# Mutating a nanobody against 5-formyltetrahydrofolate cyclo-ligase

The target is a bacterial 5-formyltetrahydrofolate cyclo-ligase, an enzyme of folate metabolism. The site is a mostly helical surface that mixes hydrophobic and acidic side chains. Every binding effect described here, like every structure, is predicted by computation rather than measured.

Target sequence: MPKTTIRETLLRQRRRLPADQCMSLSLEIQSYLMALDLFREADTLALYSPVQNEVYTEALFAEARQQKKRIVYPRVCGDDLEFVEVVSRSDLVHGYFGVLEPGEGPRVDVGEIDLLVVPGVAFDRVGHRLGYGKGFYDRALRAAPQSCRLAGLCFDFQWMTALPYDAHDVRMHAVVTEAGCRYCEQSRQ

Starting nanobody: EVQLLESGGGLVQPGGSLRLSCAASGFDFRQYFMSWVRQAPGKGPEWVSGILIKYDIKYYARSVEGRFTISRDNSKNTLYLQMNSLRAEDTAVYYCAKLRGGKVSRNGSYFDHRGQGTLVTVSS

This is the structural model for those sequences.
Amino acid sequence: MPKTTIRETLLRQRRRLPADQCMSLSLEIQSYLMALDLFREADTLALYSPVQNEVYTEALFAEARQQKKRIVYPRVCGDDLEFVEVVSRSDLVHGYFGVLEPGEGPRVDVGEIDLLVVPGVAFDRVGHRLGYGKGFYDRALRAAPQSCRLAGLCFDFQWMTALPYDAHDVRMHAVVTEAGCRYCEQSRQ
Amino acid sequence: EVQLLESGGGLVQPGGSLRLSCAASGFDFRQYFMSWVRQAPGKGPEWVSGILIKYDIKYYARSVEGRFTISRDNSKNTLYLQMNSLRAEDTAVYYCAKLRGGKVSRNGSYFDHRGQGTLVTVSS
């Protein structure tokens, strides 16, 4: 199945989620992630600002602040993402794509991120991710060191048996849905 | 055992204000996402606003954003909805609702419990 067809189908389905359902399922997903060692052990956490019924991340932000974690958010810079520290959600402003981005704050190298929480259109059982087709996360993920753990958040209907992928695509270490957390088998030599 | 008791509804003119209250008991109030849901005559339920009680994180439907404010008093286990700049389309029975913690009910609802509601009528 072509990537474009998968995107159109799943984004249409996600768009149709009622707001209360989106919030309720997002609370379950965030609760599952907060219970993982990946989250508890992370000192520097990257979150995303959800758009168009993506899984919400505000409870993750609030809990991470209570645990004194350093929290970063992506900002588009040319063709790439940079990560900027955020101490309050009021530090986020509208960016070029209508996505909330940090306006000011210290830049943080991707090599310093312990856990990167990643959005997507779909994820599969081995950790492949289908993005929106712009490549921003794909490039950022390729720059991340082995020590950076990757967690994809999606609703269960976005969880696929298999996705088309390229050899260069970075796989998630875990994918979390309202049905639970799924650790992805990593092909390590 | 879960009880949600809404109050504060009434008749008000367009542009007016009302403050709704919801007294909660029978569960650990701080651990839930609490919501206001409204139902206009002949229409299905519409989610209005919600709050993650533990973190004081607030959400609003686009139809009410900028006009309504959700809040809570943890010492009284009470949820509030301040409604300003009321319009005729805000006329509805308003329910306080407790989310079920992510499970979908047999009828597709994500709300575990709701109260009897309080009627808000906005009429000139």

Numbering is sequential along each chain, with no antibody scheme applied.

At the start, the binder's F33 in CDR1 rests on target M23 and L27, and framework W47 covers target A19, D20 and M23. In CDR2, L52 meets target L27, I57 meets target E58, and Y55 and Y59 hydrogen-bond to target E63 and E58 respectively. In CDR3, L99 touches target S24, Y110 lies against target Q21 and S24, and the G102 backbone hydrogen-bonds to target E28.

## G to R at position 101, F to Y at position 111

This mutant gives a large predicted gain over the starting design and becomes the running best. Binder G101 hardly reaches target E28, whereas the arginine lies against it, bringing a positive charge near the acid. Also in CDR3, F111 only grazes target D20, while the tyrosine rests on it and makes a hydrogen bond, presumably through its added hydroxyl. Both mutations suit an acidic surface, but this mutant cannot divide the credit.

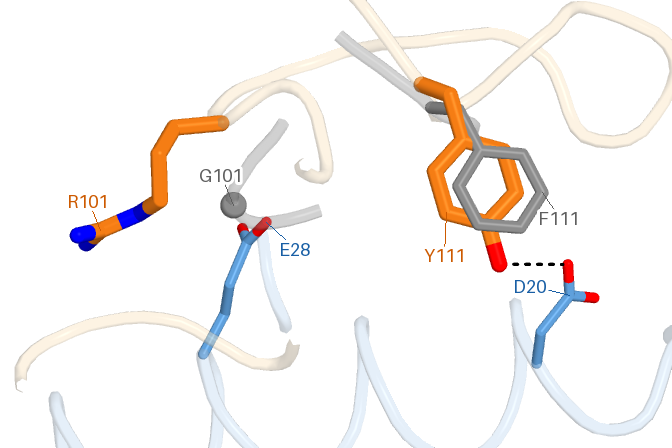
G to R at 101 and F to Y at 111 near target D20 and E28, with old side chains gray, new ones orange and target residues blue. Each close-up shows one of several predicted models, with close polar atoms joined by dashes; the discussion ignores those that don't recur across predictions.

## Y to L at positions 110 and 111

Predicted affinity falls sharply, so both tyrosines stay. In the running best, binder Y110 contacts target Q21 and binder Y111 hydrogen-bonds to target D20. Leucine offers neither a flat ring nor a hydroxyl, which may be the problem. The mutant has no reliably modelled pose, so its new contacts are unknown.

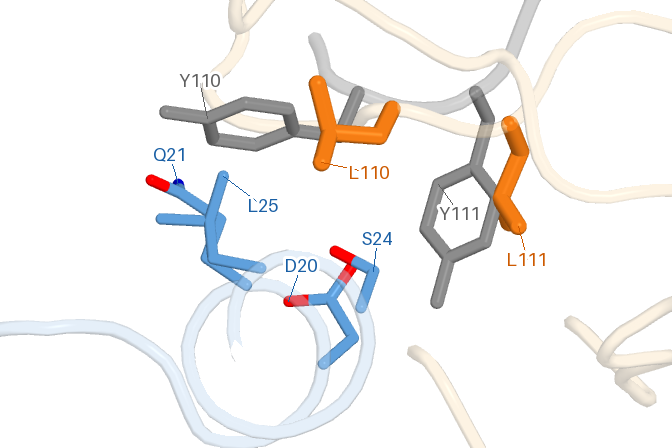
Y to L at 110 and 111, with target D20, Q21, S24 and L25.

## L to W at position 52, R to N at position 101, Y to I at position 110

The result is a predicted loss, and the running best stands. In CDR2, W52 keeps the contact with target L27 and adds A59. Binder I110 sits on target D20 and S24 instead of Q21, and binder F33 shifts from those two residues to L27. The shorter, neutral N101 loses the arginine's contact with target E28. That is a plausible cause, though any of the mutations could contribute.

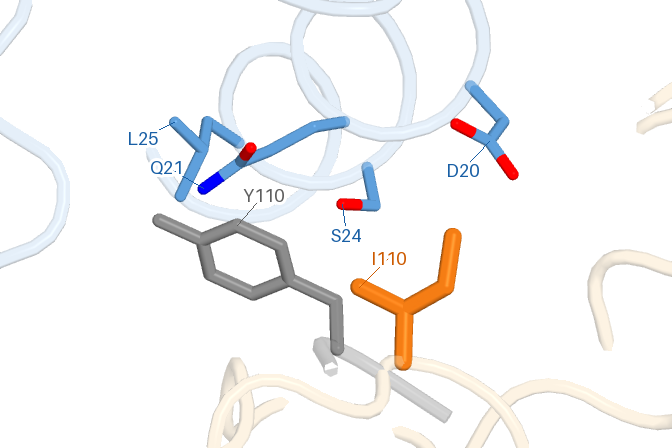
Y to I at 110, with target D20, Q21, S24 and L25.

## I to V at position 57

Predicted affinity is essentially unchanged, and the running best keeps isoleucine. Either side chain at this CDR2 position rests against target E58, suggesting that the extra carbon of isoleucine adds little.

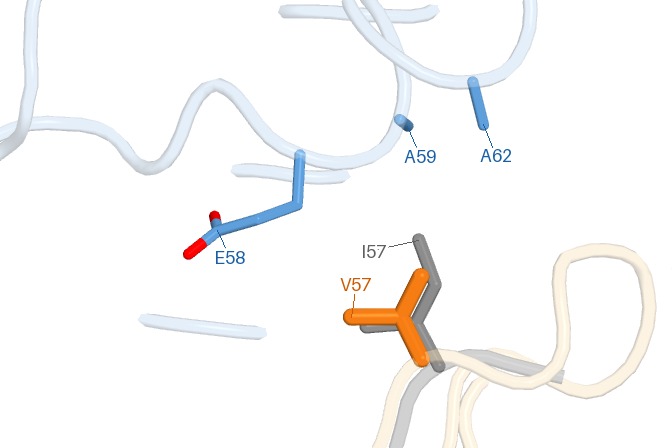
I to V at 57, with target E58, A59 and A62.

## Y to W at position 55, Y to A at position 110

The prediction comes out about level, and neither mutation is carried forward. Binder W55 retains a hydrogen bond to target E63 and extends to the hydrophobic target residues L27 and M34. Meanwhile, binder A110 only brushes target Q21, and binder F33 loses target D20 and S24. A gain at one position may offset a loss at the other, or both may be nearly neutral.

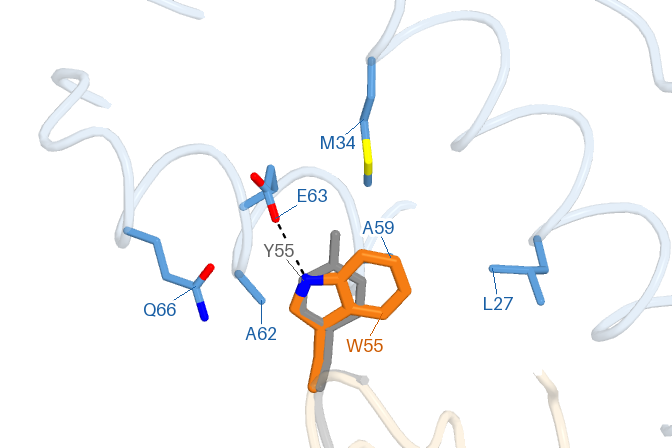
Y to W at 55, with target L27, M34, A59, A62, E63 and Q66.

## R to S at position 30, F to V at position 33, K to V at position 103

Predicted affinity rises, and all three mutations join the running best. In CDR1, F33 lies on target D20, M23 and S24, while the smaller valine contacts M23 and L27, a more purely hydrophobic match. Binder position 30 has no stable target contact before or after, and V103 in CDR3 merely grazes target Y32.

Elsewhere, the binder's R100 backbone gains a hydrogen bond to target S24, and binder Y55 loses its packing against target E63. V33 is the most visible explanation, but its effect is not isolated.

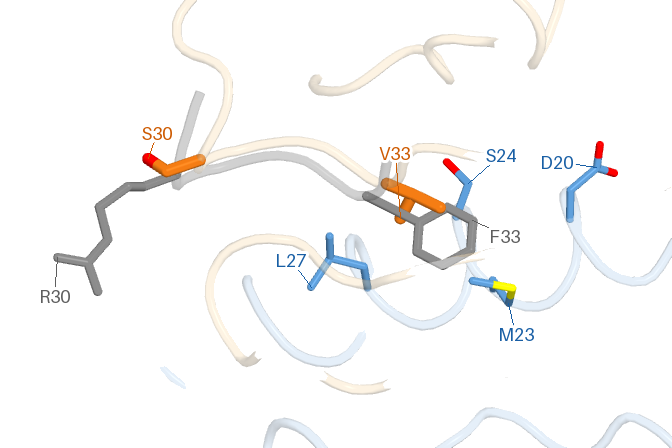
F to V at 33 and R to S at 30, with target D20, M23, S24 and L27.

## Y to D at position 110

This single mutation brings a large predicted loss and is dropped. The binder's tyrosine lies against target Q21, and with aspartate no dependable complex emerges. Since alanine here is tolerated alongside W55, losing the ring may not be the whole story. A negative charge near target acids such as D20 and E178 probably adds a penalty.

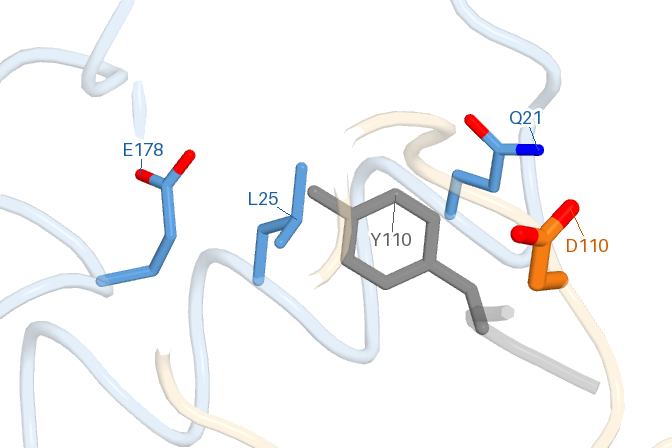
Y to D at 110, overlaid on the earlier pose, with target Q21, L25 and E178.

## L to M at position 99

A predicted gain makes this mutant the running best. In CDR3, L99 now contacts only target D20, while methionine reaches D20, M23 and S24. Binder L52 also picks up target M23, although the hydrogen bond from binder R100 to target S24 disappears. The longer, unbranched side chain probably fits more closely along the helix.

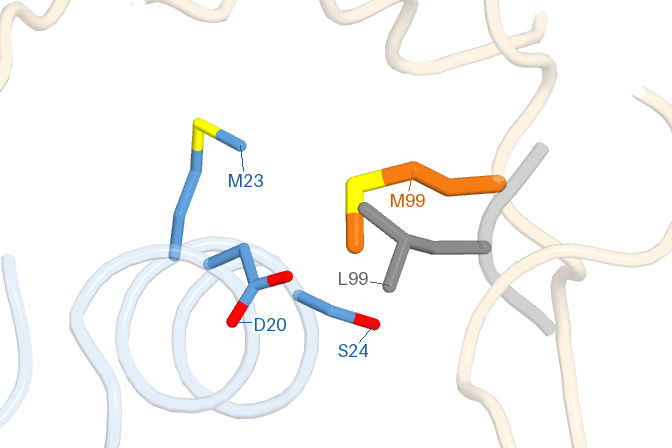
L to M at 99, with target D20, M23 and S24.

## M to R at position 99, Y to S at position 110

Predicted affinity falls a long way, and neither mutation is kept. The running best has M99 against target D20, M23 and S24, and Y110 against target Q21 and L25. The mutant cannot be placed with confidence. Arginine may put a charge into a snug, partly hydrophobic spot, while serine removes most of the tyrosine's surface.

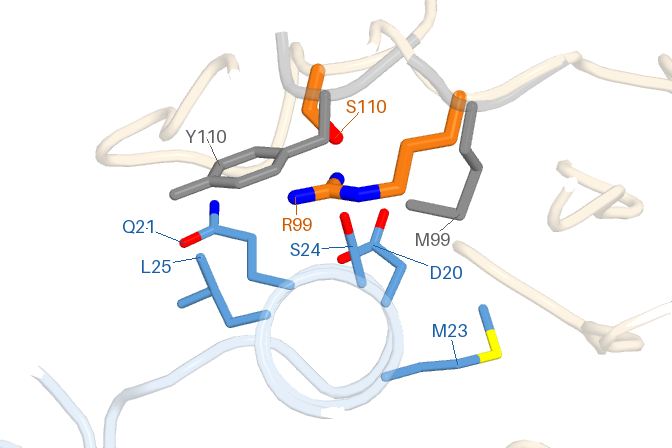
M to R at 99 and Y to S at 110, overlaid on the earlier pose, with target D20, Q21, M23, S24 and L25.

## I to W at position 51, Y to L at position 111

The pair produces a large predicted loss and is discarded. I51 in CDR2 only skims target M23, and tryptophan makes no lasting contact. Binder L111 loses both the hydrogen bond and the packing with target D20.

Binder Y110 now hydrogen-bonds to D20 and binder Y55 gains contacts, but the bond from binder Y59 to target E58 goes, as does some packing by binder L52 and M99. Losing Y111 is a likely cause, though a bulky W51 could also disturb CDR2.

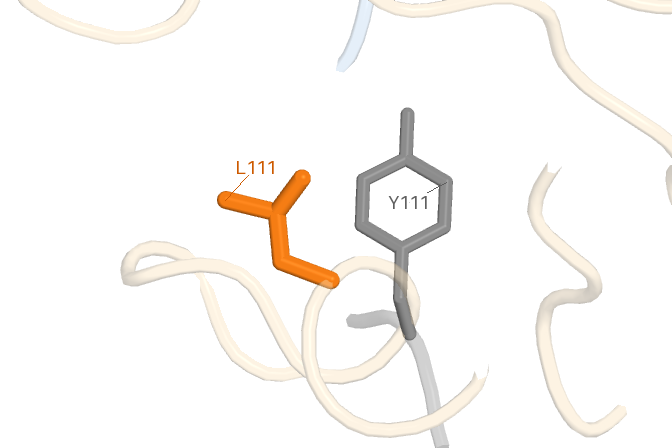
Y to L at 111, with no target residue close enough to be drawn.

## Y to L at position 59, M to H at position 99, V to Y at position 104

Predicted affinity falls steeply, leaving the running best as it is. Binder Y59 contacts target M23, Y56 and E58, with a hydrogen bond to E58 that a leucine side chain cannot make. Histidine puts a polar ring where binder M99 follows the helix, and tyrosine adds bulk where V104 in CDR3 meets target L25. With no trustworthy pose, the blame cannot be assigned.

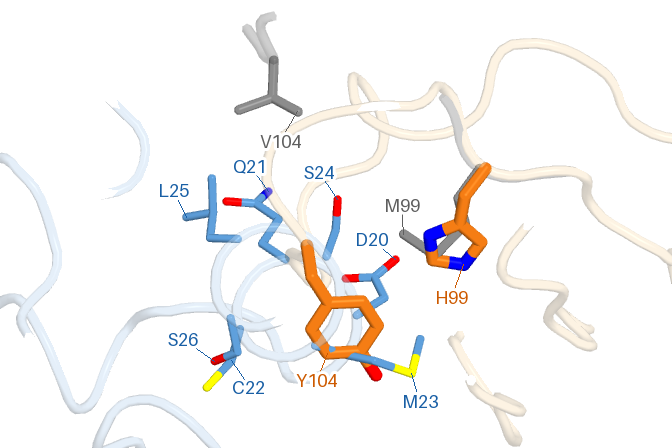
V to Y at 104 and M to H at 99, overlaid on the earlier pose, with target D20 through S26.

## R to L at position 101

Here there is a predicted loss, so arginine stays. In the running best, R101 lies on target L27 and forms a salt bridge with target E28, which leucine scarcely touches. Binder Y110 and Y111 also lose packing against target L25 and D20 respectively. This single mutation suggests that arginine's charge and reach matter, in line with the earlier asparagine mutant.

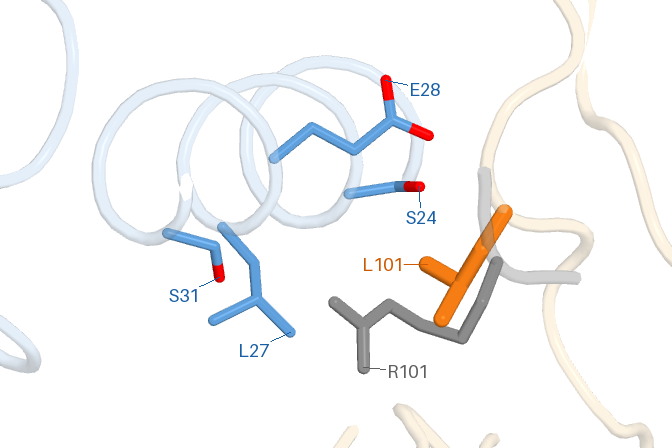
R to L at 101, with target S24, L27, E28 and S31.

## L to R at position 52

The predicted loss is large, and leucine is retained. Binder L52 sits on target M23 and L27, and the mutant has no convincing pose. Burying a charge against those hydrophobic residues is probably costly. Size alone seems a weaker explanation, since the earlier W52 mutant still docks.

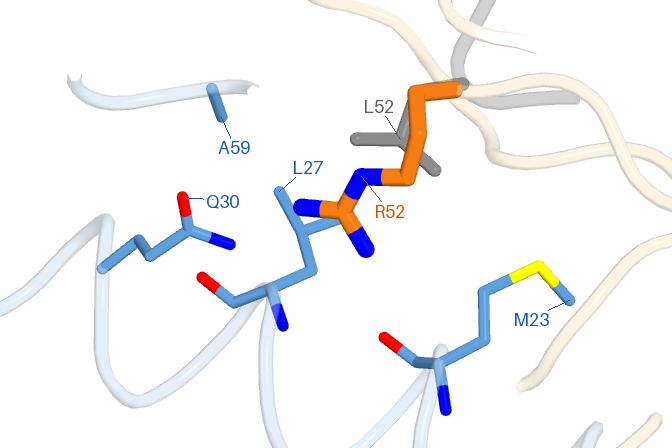
L to R at 52, overlaid on the earlier pose, with target M23, L27, Q30 and A59.

## Y to G at position 111

Predicted affinity falls far below the running best, which keeps its tyrosine. Glycine removes the side chain that rests on and hydrogen-bonds to target D20, and may also loosen CDR3. No reliable complex is modelled. The result isolates position 111 as important, without separating the ring's role from the hydroxyl's.

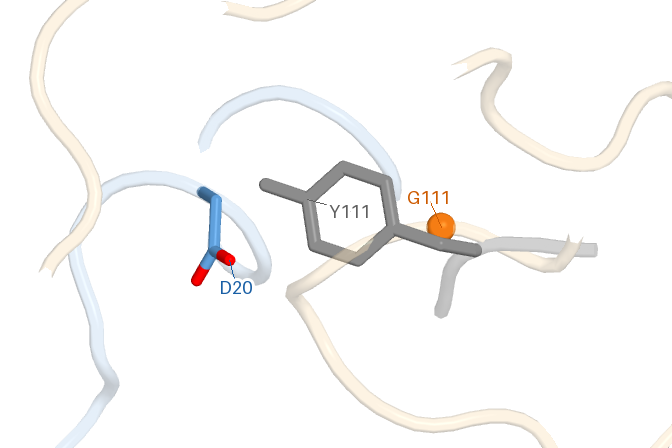
Y to G at 111, overlaid on the earlier pose, with target D20.

## M to I at position 34

Predicted affinity rises, and this mutant becomes the running best. Neither residue at this CDR1 position makes a stable target contact. Binder Y55 gains packing with target E63 and binder Y110 with target S24, while binder L52 loses target M23, M99 loses target S24, and Y59 loses its hydrogen bond to target E58. These contacts do not explain the gain, which may be an indirect effect on loop shape.

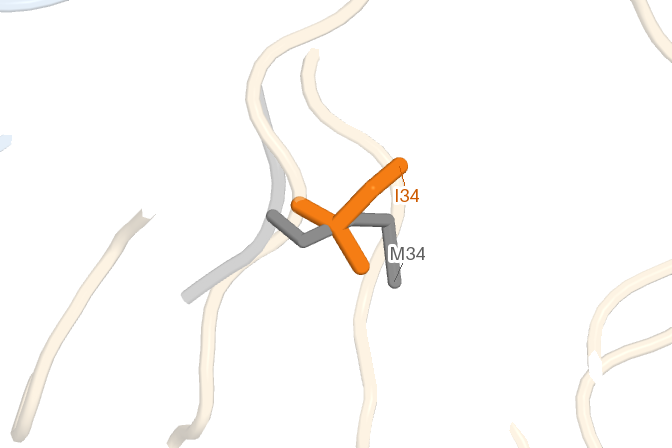
M to I at 34, with no target residue near enough to be drawn.

## M to K at position 99

This mutant shows a large predicted loss and is not kept. Binder M99 contacts target D20 and M23, and the lysine version cannot be placed reliably. Although D20 is a potential salt-bridge partner, the position appears to need a nonpolar chain. That reading also fits the mutants containing arginine or histidine here.

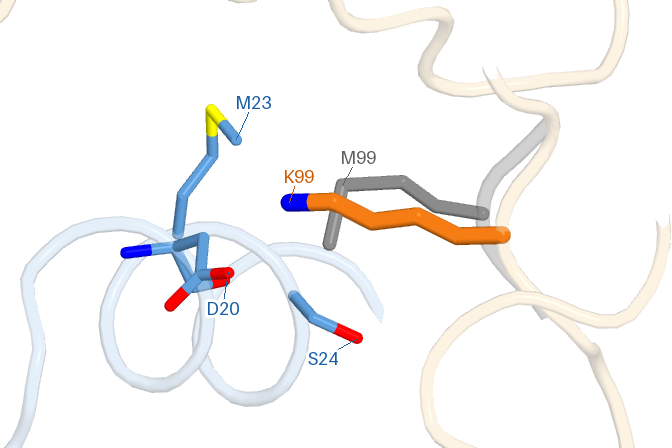
M to K at 99, overlaid on the earlier pose, with target D20, M23 and S24.

## The final design and what this target wants

The overall best is the mutant that adds I34 to S30, V33, M99, R101, V103 and Y111. It shows a large predicted gain over the start, with a confidently modelled interface.

Final nanobody: EVQLLESGGGLVQPGGSLRLSCAASGFDFSQYVISWVRQAPGKGPEWVSGILIKYDIKYYARSVEGRFTISRDNSKNTLYLQMNSLRAEDTAVYYCAKMRRGVVSRNGSYYDHRGQGTLVTVSS

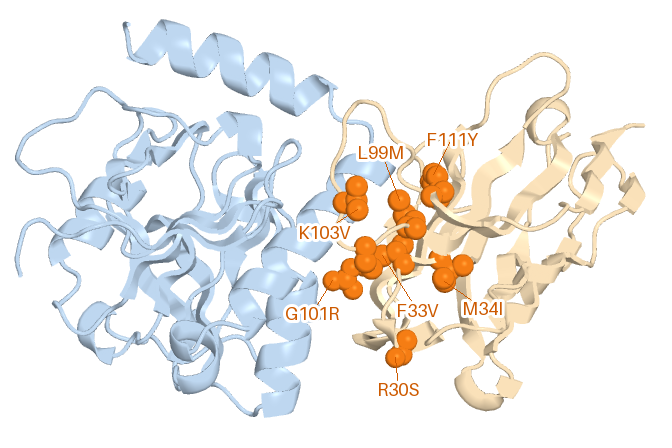
The final complex, with the target pale blue, the binder pale orange and side chains that differ from the start as orange spheres.

The predictions favor nonpolar cover for target M23 and L27, supplied by binder V33, W47, L52 and M99, with methionine preferred to leucine at 99. Around that patch they favor partners for the target's acids: binder Y111 hydrogen-bonds to D20, binder R101 forms a salt bridge with E28 and a hydrogen bond to S31, and the binder's G102 backbone also bonds to E28.

In CDR2, an aromatic hydrogen-bond donor at 55 serves target E63, isoleucine or valine at 57 suits target E58, and Y59 rests on target M23 and Y56. In CDR3, V104 and Y110 cover target L25, although Y110 looks replaceable in at least one combination.

The predictions argue against a positive charge at binder positions 52 or 99, an acid at 110, and giving up R101 or Y111. Acidic as this site is, they favor positive charge where it can reach a carboxylate without taking the place of the hydrophobic cover.